Antibody replacements against a helix-turn-helix protein

The target is a helix-turn-helix type 11 domain-containing protein from Eubacteriales: MLEQIRDILLSHNGKRNPITSAEIARKIGIIEDDTHVQTRALILECAQKYKLPLAASNRGYYLISNQQEYDEYMNNLDSRSAGIEERKKIITINFKGGK

The starting antibody Fv, with each chain numbered sequentially: VH: EVKLEESGGGLVQPGGSMKLSCATSGFTWNDLNVDWVRQSPEKGLEWVAEIEAPLLGGATYYAESVKGRFTISRDDSKRRVYLQMNTLRAEDTGIYYCTGHPWDSDYLAYWGQGTLVTVSA VL: DVVMTQTPLSLPVSLGNQASISCRSSQSLLYSDGNSYLHWYLQKPGQSPKLLIYKASNRFSGVPDRFSGSGSGTDFTLKISRVEAEDLGVYFCSQSYEKPITFGSGTKLEIK

Modelled complex:
């Protein structure tokens, strides 16, 4: 199953060639609701196992194919991470500051 | 079953403010994009705003006609999306639909029933 | 913004006959993944819009197979092979190729 997912992802190089979790689920024969939580978990496991440079966008998954795509996706992840860290700082200050 | 339910519409004077709410259920919250789409006889269906799924980082987008006046937001604990509408104009009158779709799609898969907003003196 | 033009604006048909609705975009909706980001919605009287067809030709869950979509790029067609009374309403095409998402003006399907 992970090997099928790997082979599918290897045909989707570049941000302009994405594939949705729904389409991957259909190709590998997983029946689940419209959230595709099981399929997404397998996709992540596949990318870790086979060391694929997997990115996610609002049009689906793709493999990062050049430096520009790498920089763009890393900037997106950095922005999301900074927001999470800021929230953690605020919660920590407020909890400790509240006695 | 995915459900979207709008509330908060009504009559408001030009220049006034109103906040719409969209209660969501039956879809994994972290994976749901939510859009507001409005409908009027004069302009038909008009996309208003989107908040991306938390999975994608929750970015927000606005139609040019509402930028600076409207703010889309979410409350993760209540599984609700909001549309804060300020400096309302007559042309903002219409039925406002909350719509949802999976994080990796951009077709509007799920629609609420709509809530009427009337901006009139 | 991408302009969506629907024809006809009103379409009277007899029950059991085929109906065909055209949608044209002001620019290509064909993306590099091979998909055209054109969708069809139906708004029945007194109801909110509902998704029928996504990415030009894919039927959404629960949509009867008498509905079919075709086309690519700028010219798209929705066909209803055998119109039933429950098919009455206004049909909208929409593009999601780029923001802002835009809609056609609608085609009202009426029974003769």
């Amino acid at each position: 199953m992970l090997e099928q997912i790997r082979d599918i992802l290897l045909s989707h190089n570049g941000k302009r060639n994405p594939i949705t979790s729904a389409e991957i689920a259909r190709k590998i024969g997983i029946i689940e609701d419209d959230t595709h939580v099981q399929t997404r978990a397998l996709i992540l496991e596949c990318a870790q196992k086979y060391k694929l440079p997997l990115a996610a966008s609002n049009r689906g998954y793709y493999l990062i194919s050049n430096q520009q795509e790498y920089d763009e996706y890393m900037n997106n992840l950095d922005s999301r991470s900074a927001g999470i860290e800021e929230r953690k700082k605020i919660i920590t200050i407020n909890f400790k500051g509240g006695k | 079953e995915v459900k979207l339910e709008e509330s908060g519409g009504g009559l408001v004077q030009p220049g006034g403010s109103m906040k719409l709410s969209c209660a969501t259920s039956g879809f994994t919250w972290n994976d749901l994009n939510v859009d507001w789409v409005r409908q009027s006889p004069e302009k038909g269906l008009e996309w208003v705003a989107e908040i991306e799924a938390p999975l994608l980082g929750g970015a927000t987008y606005y139609a040019e006609s509402v930028k600076g006046r409207f703010t889309i937001s979410r409350d993760d604990s209540k599984r609700r999306v909001y549309l804060q509408m300020n400096t309302l104009r007559a042309e903002d009158t219409g039925i406002y639909y909350c719509t949802g779709h999976p994080w990796d799609s951009d077709y509007l898969a799920y629609w609420g029933q709509g809530t009427l907003v009337t901006v009139s003196a | 913004d991408v302009v969506m033009t629907q024809t006809p604006l009103s379409l009277p048909v007899s029950l059991g006959n085929q109906a065909s609705i055209s949608c044209r975009s002001s620019q290509s909706l064909l993306y590099s993944d091979g998909n055209s980001y054109l969708h069809w919605y139906l708004q029945k009287p007194g109801q909110s819009p509902k998704l029928l067809i996504y990415k030009a030709s894919n039927r959404f869950s629960g949509v009867p197979d008498r509905f079919s979509g075709s086309g690519s790029g700028t010219d798209f067609t929705l066909k209803i092979s055998r119109v039933e009374a429950e098919d009455l309403g206004v049909y909208f095409c929409s593009q999601s190729y780029e923001k802002p998402i835009t809609f056609g003006s609608g085609t009202k399907l009426e029974i003769k």

All structures and binding outcomes here are predicted from computer models, not measured.

What happens with heavy S105A and light Y37R, where the serine grazes target N58 and the tyrosine packs against target R59? The modelled interaction gets much weaker, and no reliable pose emerges. An arginine beside R59 may be repelled, though the serine replacement could also contribute.

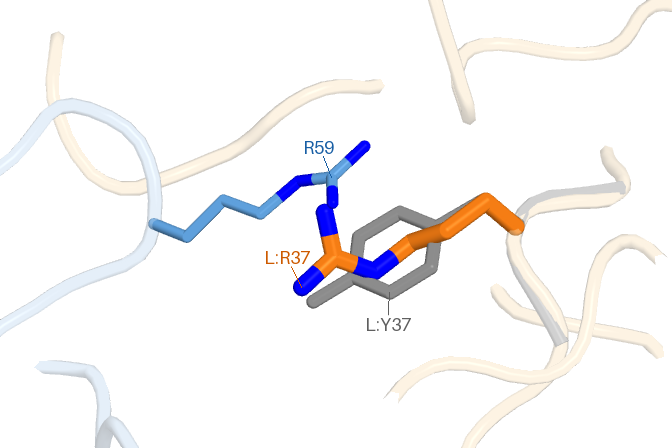
Light Y37R beside target R59, overlaid on the parent's pose, with the old side chain gray, the new one orange and target residues blue. Only one of the repeated predictions is pictured each time, with dashes for its possible hydrogen bonds; the discussion ignores those that don't recur across predictions.

How do heavy D31N and Y110Q fare, replacing a salt bridge to target R40 and a hydrogen bond to target D34? Predicted affinity decreases. The pose is uncertain, but neutral asparagine cannot keep the salt bridge, a plausible cost.

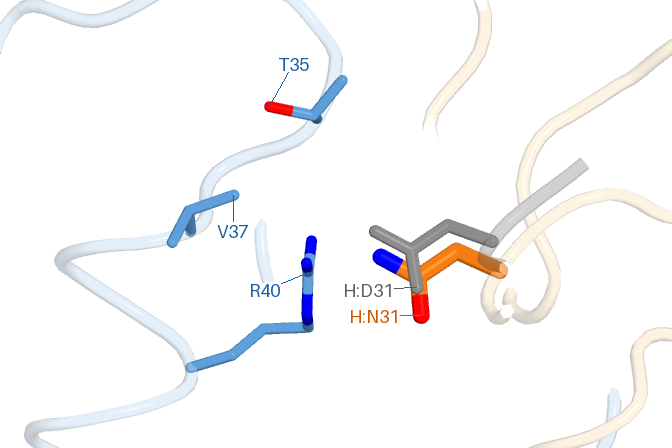
Heavy D31N with target T35, V37 and R40.

What about heavy D106P, heavy A109S and light N35H, of which only the aspartate holds a steady contact, a salt bridge to target R59? This step comes out ahead in the prediction and becomes the parent sequence, the base for further replacements. Light H35 hydrogen-bonds to target E23, heavy P106 only brushes target N58 and R59, and heavy S109 stays clear. Heavy F27 loses its packing on target T35. The new bond or a stiffer CDR-H3 loop may outweigh the lost salt bridge.

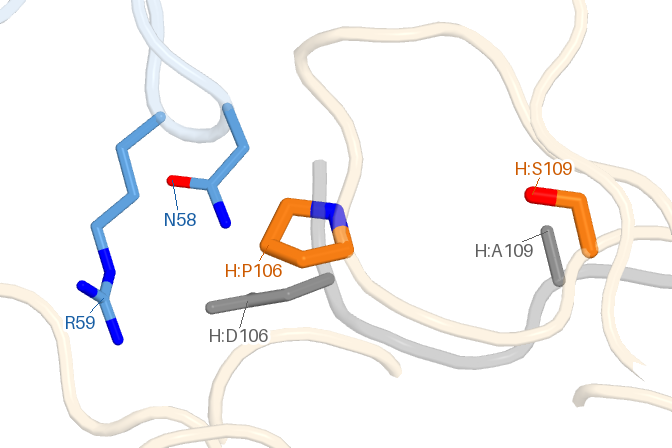
Heavy D106P and A109S with target N58 and R59.

Heavy D104 packs against target T20 and hydrogen-bonds to S21, while light S36 has no steady contact; what do heavy D104E and light S36N do? They are predicted to boost binding, and both are kept. The glutamate preserves the bonds and packs against both T20 and S21, perhaps through its longer reach. Light N36 makes no steady contact, and heavy Y110 loses its bond to target D34.

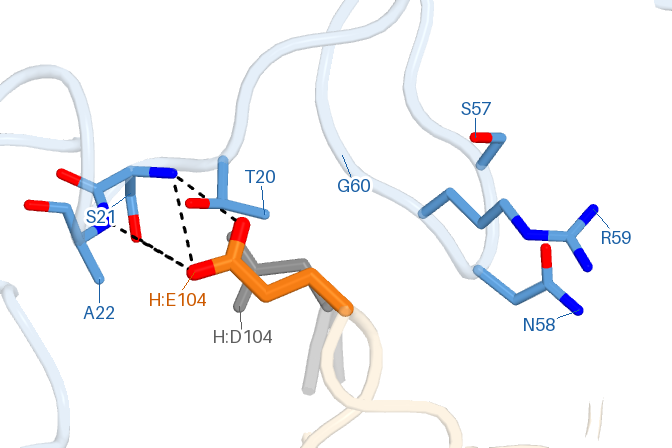
Heavy D104E with target T20, S21, A22 and S57 to G60.

Light Y31 lies against target R16 and R59, and the backbone of light S96 bonds to R59; what follows from light Y31R and S96A? The variant is expected to be a far weaker binder, with no dependable pose. Alanine retains the backbone, so suspicion falls on adding positive charge between arginines.

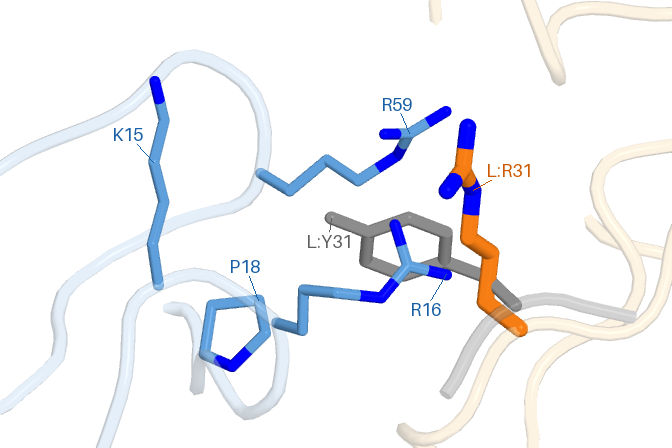
Light Y31R, overlaid on the parent's pose, with target K15, R16, P18 and R59.

What of heavy E104W and light Y97E, where the glutamate bonds to target S21 and the tyrosine's backbone to target R59? Predicted affinity decreases sharply, and the model cannot place the antibody with confidence. Tryptophan is probably too bulky for this polar site and lacks the oxygens that accept hydrogen bonds.

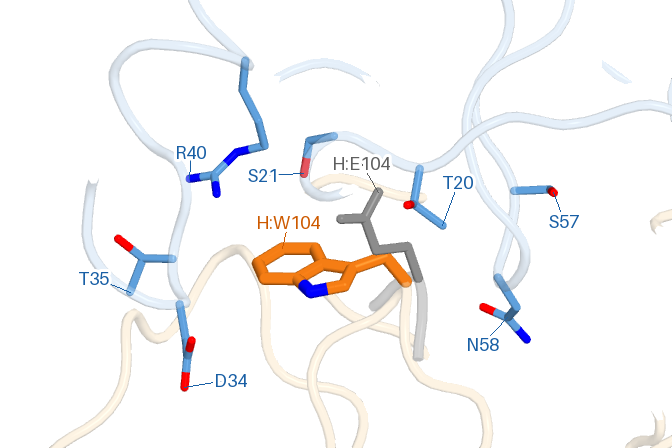
Heavy E104W with target T20, S21, S57, N58 and nearby residues.

Heavy L56 packs along target A56 to N58 and bonds through its backbone to N76, while heavy P106 skims target N58 and R59; how do L56F and P106Y compare? They come out far behind in the prediction. No trustworthy pose results, but either ring could crowd the surface around N58.

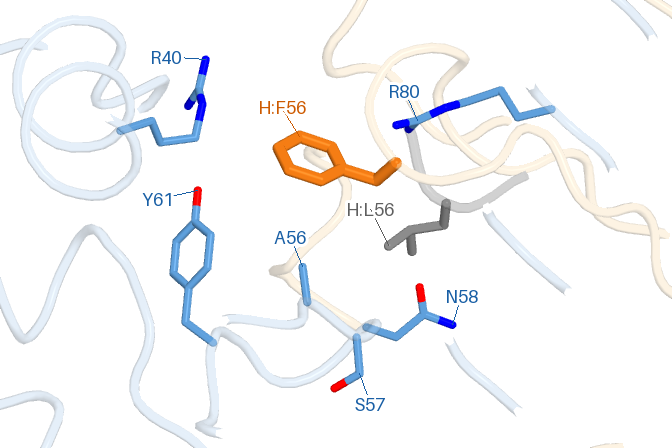
Heavy L56F with target A56 to N58 and nearby residues.

What if heavy G57Q, at a glycine grazing target N76 and R80, joins light Y31Q and Y37W, at tyrosines that rest on target R59? The modelled interaction gets far weaker and the pose is unresolved. Removing one ring and enlarging the other may spoil the fit around R59.

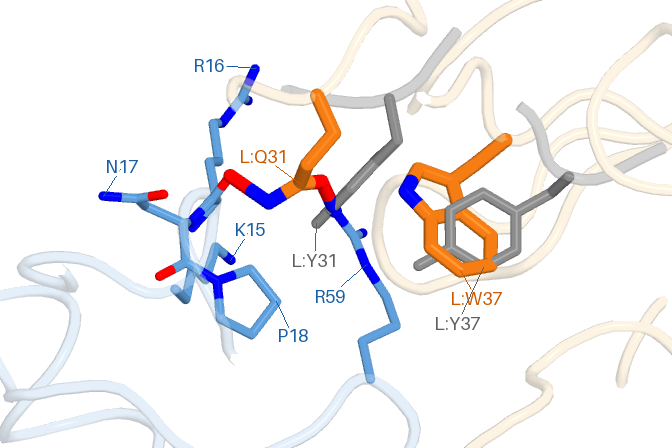
Light Y31Q and Y37W with target K15 to P18 and R59.

How do heavy L55Y, light D33R and light Y37L fare, at residues contacting target R80 (through the binder backbone), P18 and R59, respectively? They are predicted to diminish binding greatly. Heavy Y55 adds a hydrogen bond to target Y61, and light L37 still packs against R59. However, light R33 has no steady contact, light S32 loses its packing on target R16, and light H35 its bond to target E23. Positive charge near R16 may unsettle CDR-L1.

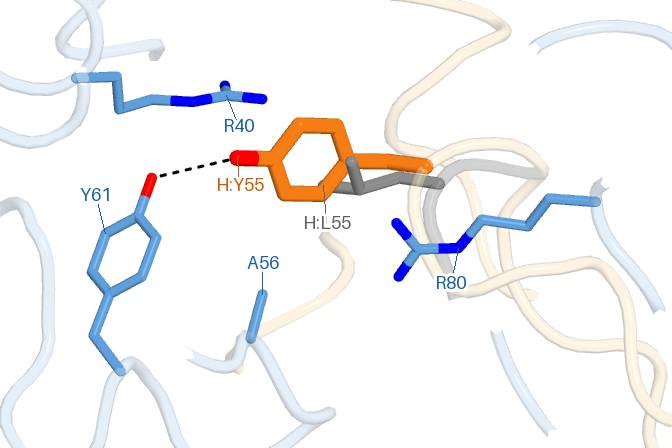
Heavy L55Y with target R40, A56, Y61 and R80.

What comes of heavy L55F, at that leucine bonded to target R80, with light S32G, at a serine that packs against and bonds to target R16? The result is expected to be a stronger binder and becomes the parent sequence. Heavy F55 packs against target A56 in place of the R80 bond. Light G32 makes only slight contact, but light D33 gains a backbone-to-backbone bond with R16. The ring's packing or glycine's flexibility could be responsible.

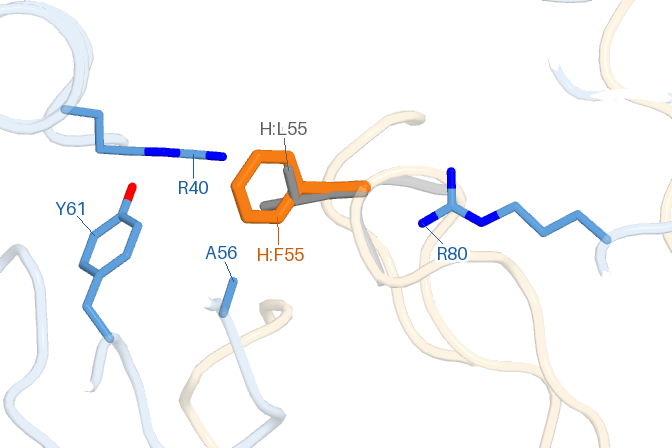
Heavy L55F with target R40, A56, Y61 and R80.

What happens when heavy F55L removes the ring from target A56 and heavy S105D replaces the serine grazing target N58? Predicted affinity decreases steeply. The leucine regains its backbone bond to target R80, the aspartate still only grazes N58, and heavy E104 loses a bond to the backbone of target A22. Lost packing or neighboring negative charges in CDR-H3 may explain it.

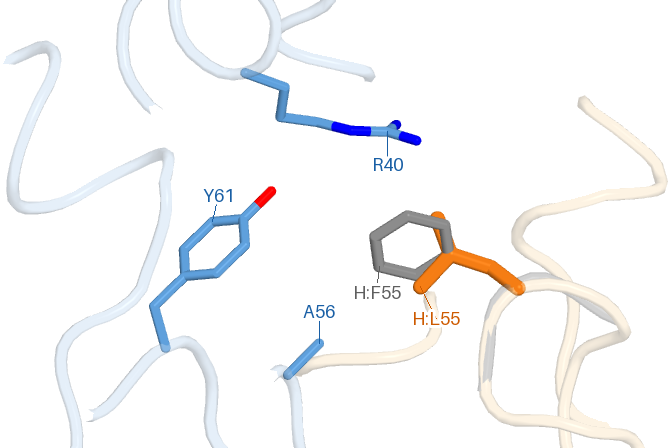
Heavy F55L with target R40, A56 and Y61.

And heavy L56D with light D33E, where the leucine covers target A56 to N58 and the aspartate contacts target R16 and P18? The modelled interaction gets much weaker, leaving the pose in doubt. Burying a charge where leucine packs is likely costly.

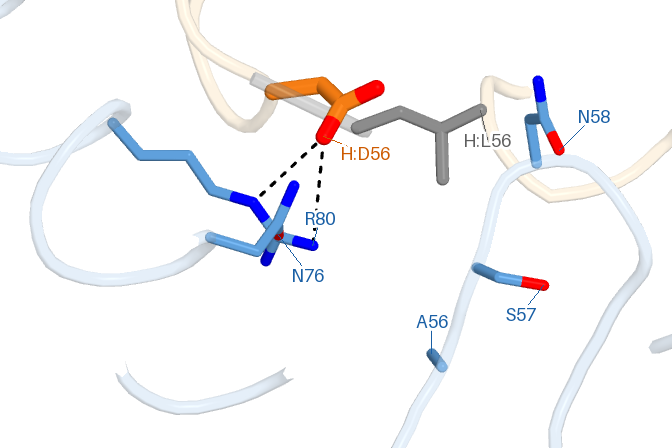
Heavy L56D with target A56 to N58, N76 and R80.

Heavy T28 brushes target T35, heavy E104 bonds to target S21 and A22, and light Y97 to target R16 and R59; what do T28L, E104S and Y97F change? This step comes out behind in the prediction. Heavy L28 gains packing on T35, but heavy S104 loses the glutamate's bonds, probably being too short. Light F97, lacking a hydroxyl, keeps only its backbone bond to R59.

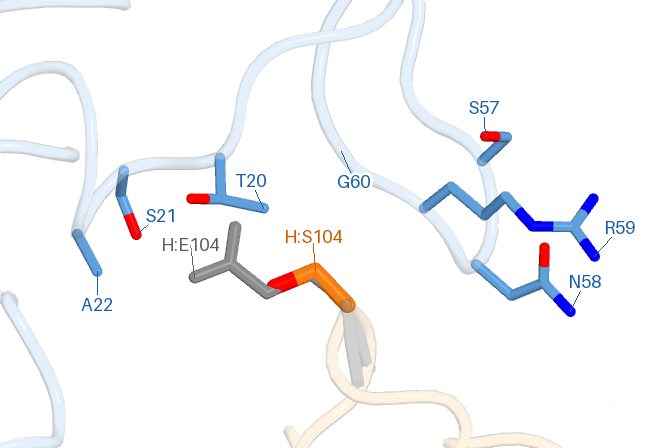
Heavy E104S with target T20 to A22 and S57 to G60.

What about heavy G57E, at the glycine skimming target R80, with heavy E104Q, at the glutamate bonded to target S21 and A22? The pair is predicted to diminish binding substantially. Heavy E57 packs against R80, and heavy Q104 holds S21 but not A22. Heavy F55 leaves target A56, although new bonds form to target N58 and R16. Position 104 may need its charge, or CDR-H2 its glycine.

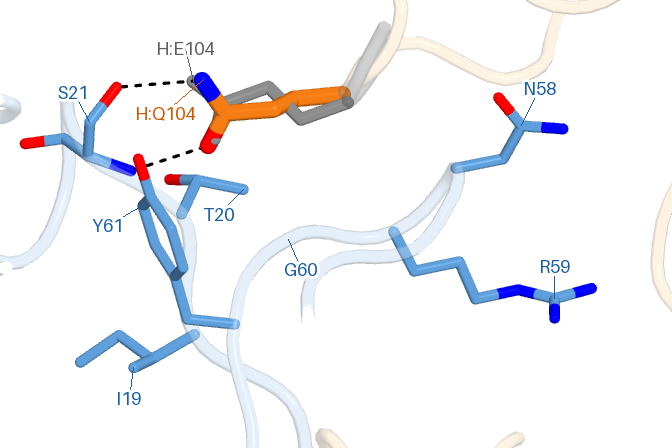
Heavy E104Q with target I19 to S21 and N58 to Y61.

How do asparagines fare in heavy L56N and E104N, replacing the packing on target A56 to N58 and the bonds to target S21 and A22? The variant is expected to be a much weaker binder, without a convincing pose. Asparagine offers neither leucine's nonpolar surface nor glutamate's charge, and either loss could matter.

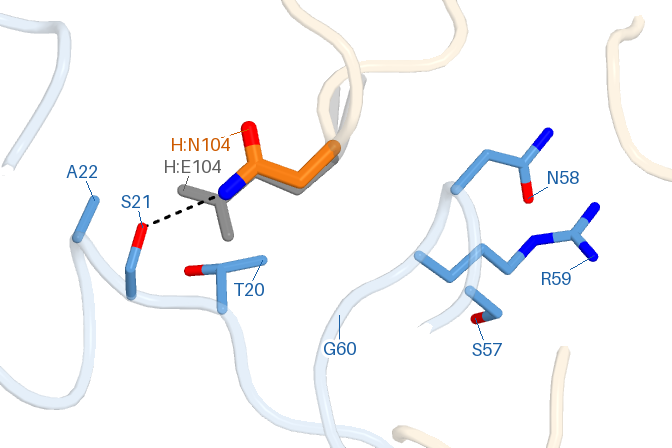
Heavy E104N with target T20 to A22 and S57 to G60.

Heavy P54 grazes target R80, light G32 grazes target R16 and N17, and light Y37 packs against target R59; what follows from P54A, G32A and Y37E? Predicted affinity decreases greatly. Heavy A54 still grazes R80, light A32 packs against R16, and light E37 forms a salt bridge with R59. Yet light D33 and Y97 lose their bonds to R16, perhaps because the added methyl shifts CDR-L1.

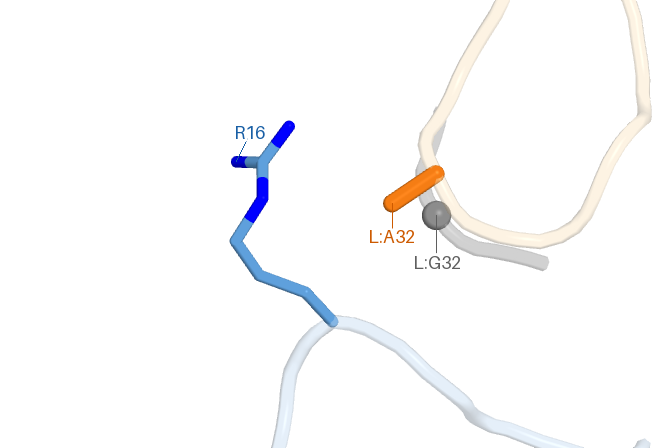
Light G32A with target R16.

The best design overall carries heavy L55F, D104E, D106P and A109S with light S32G, N35H and S36N. It has a confidently modelled interface and is expected to be a far stronger binder than the start: VH: EVKLEESGGGLVQPGGSMKLSCATSGFTWNDLNVDWVRQSPEKGLEWVAEIEAPFLGGATYYAESVKGRFTISRDDSKRRVYLQMNTLRAEDTGIYYCTGHPWESPYLSYWGQGTLVTVSA VL: DVVMTQTPLSLPVSLGNQASISCRSSQSLLYGDGHNYLHWYLQKPGQSPKLLIYKASNRFSGVPDRFSGSGSGTDFTLKISRVEAEDLGVYFCSQSYEKPITFGSGTKLEIK

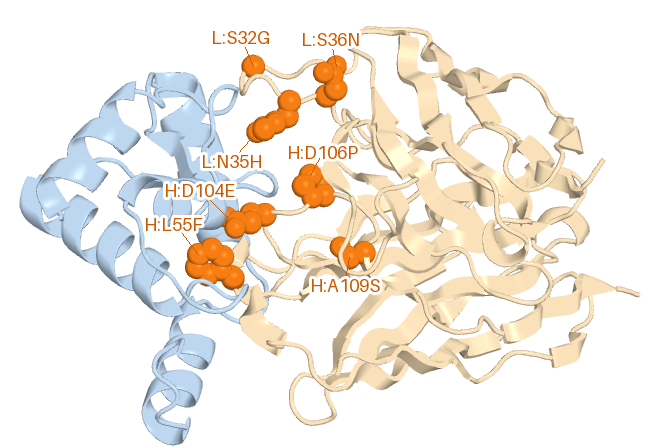
The final complex, with the target pale blue, the binder pale orange and side chains that differ from the start as orange spheres.

What does this target want from a binder? Since replacements always come in combination, individual roles are inferred. On the heavy chain, the predictions favor an acid at 31 for target R40, glutamate at 104 for target S21 and A22, and nonpolar F55, L56 and W103 against target A56 to N58, though W103 is never varied. On the light chain, they favor tyrosines at 31 and 37 against target R59, backbone bonds to it from 96 and 97, and G32, D33 and Y97 beside target R16.

The predictions disfavor positive charges near those arginines, neutral residues at heavy 104, and polar or bulkier residues at heavy 56. They also discourage trading light Y37 away, even for a salt bridge.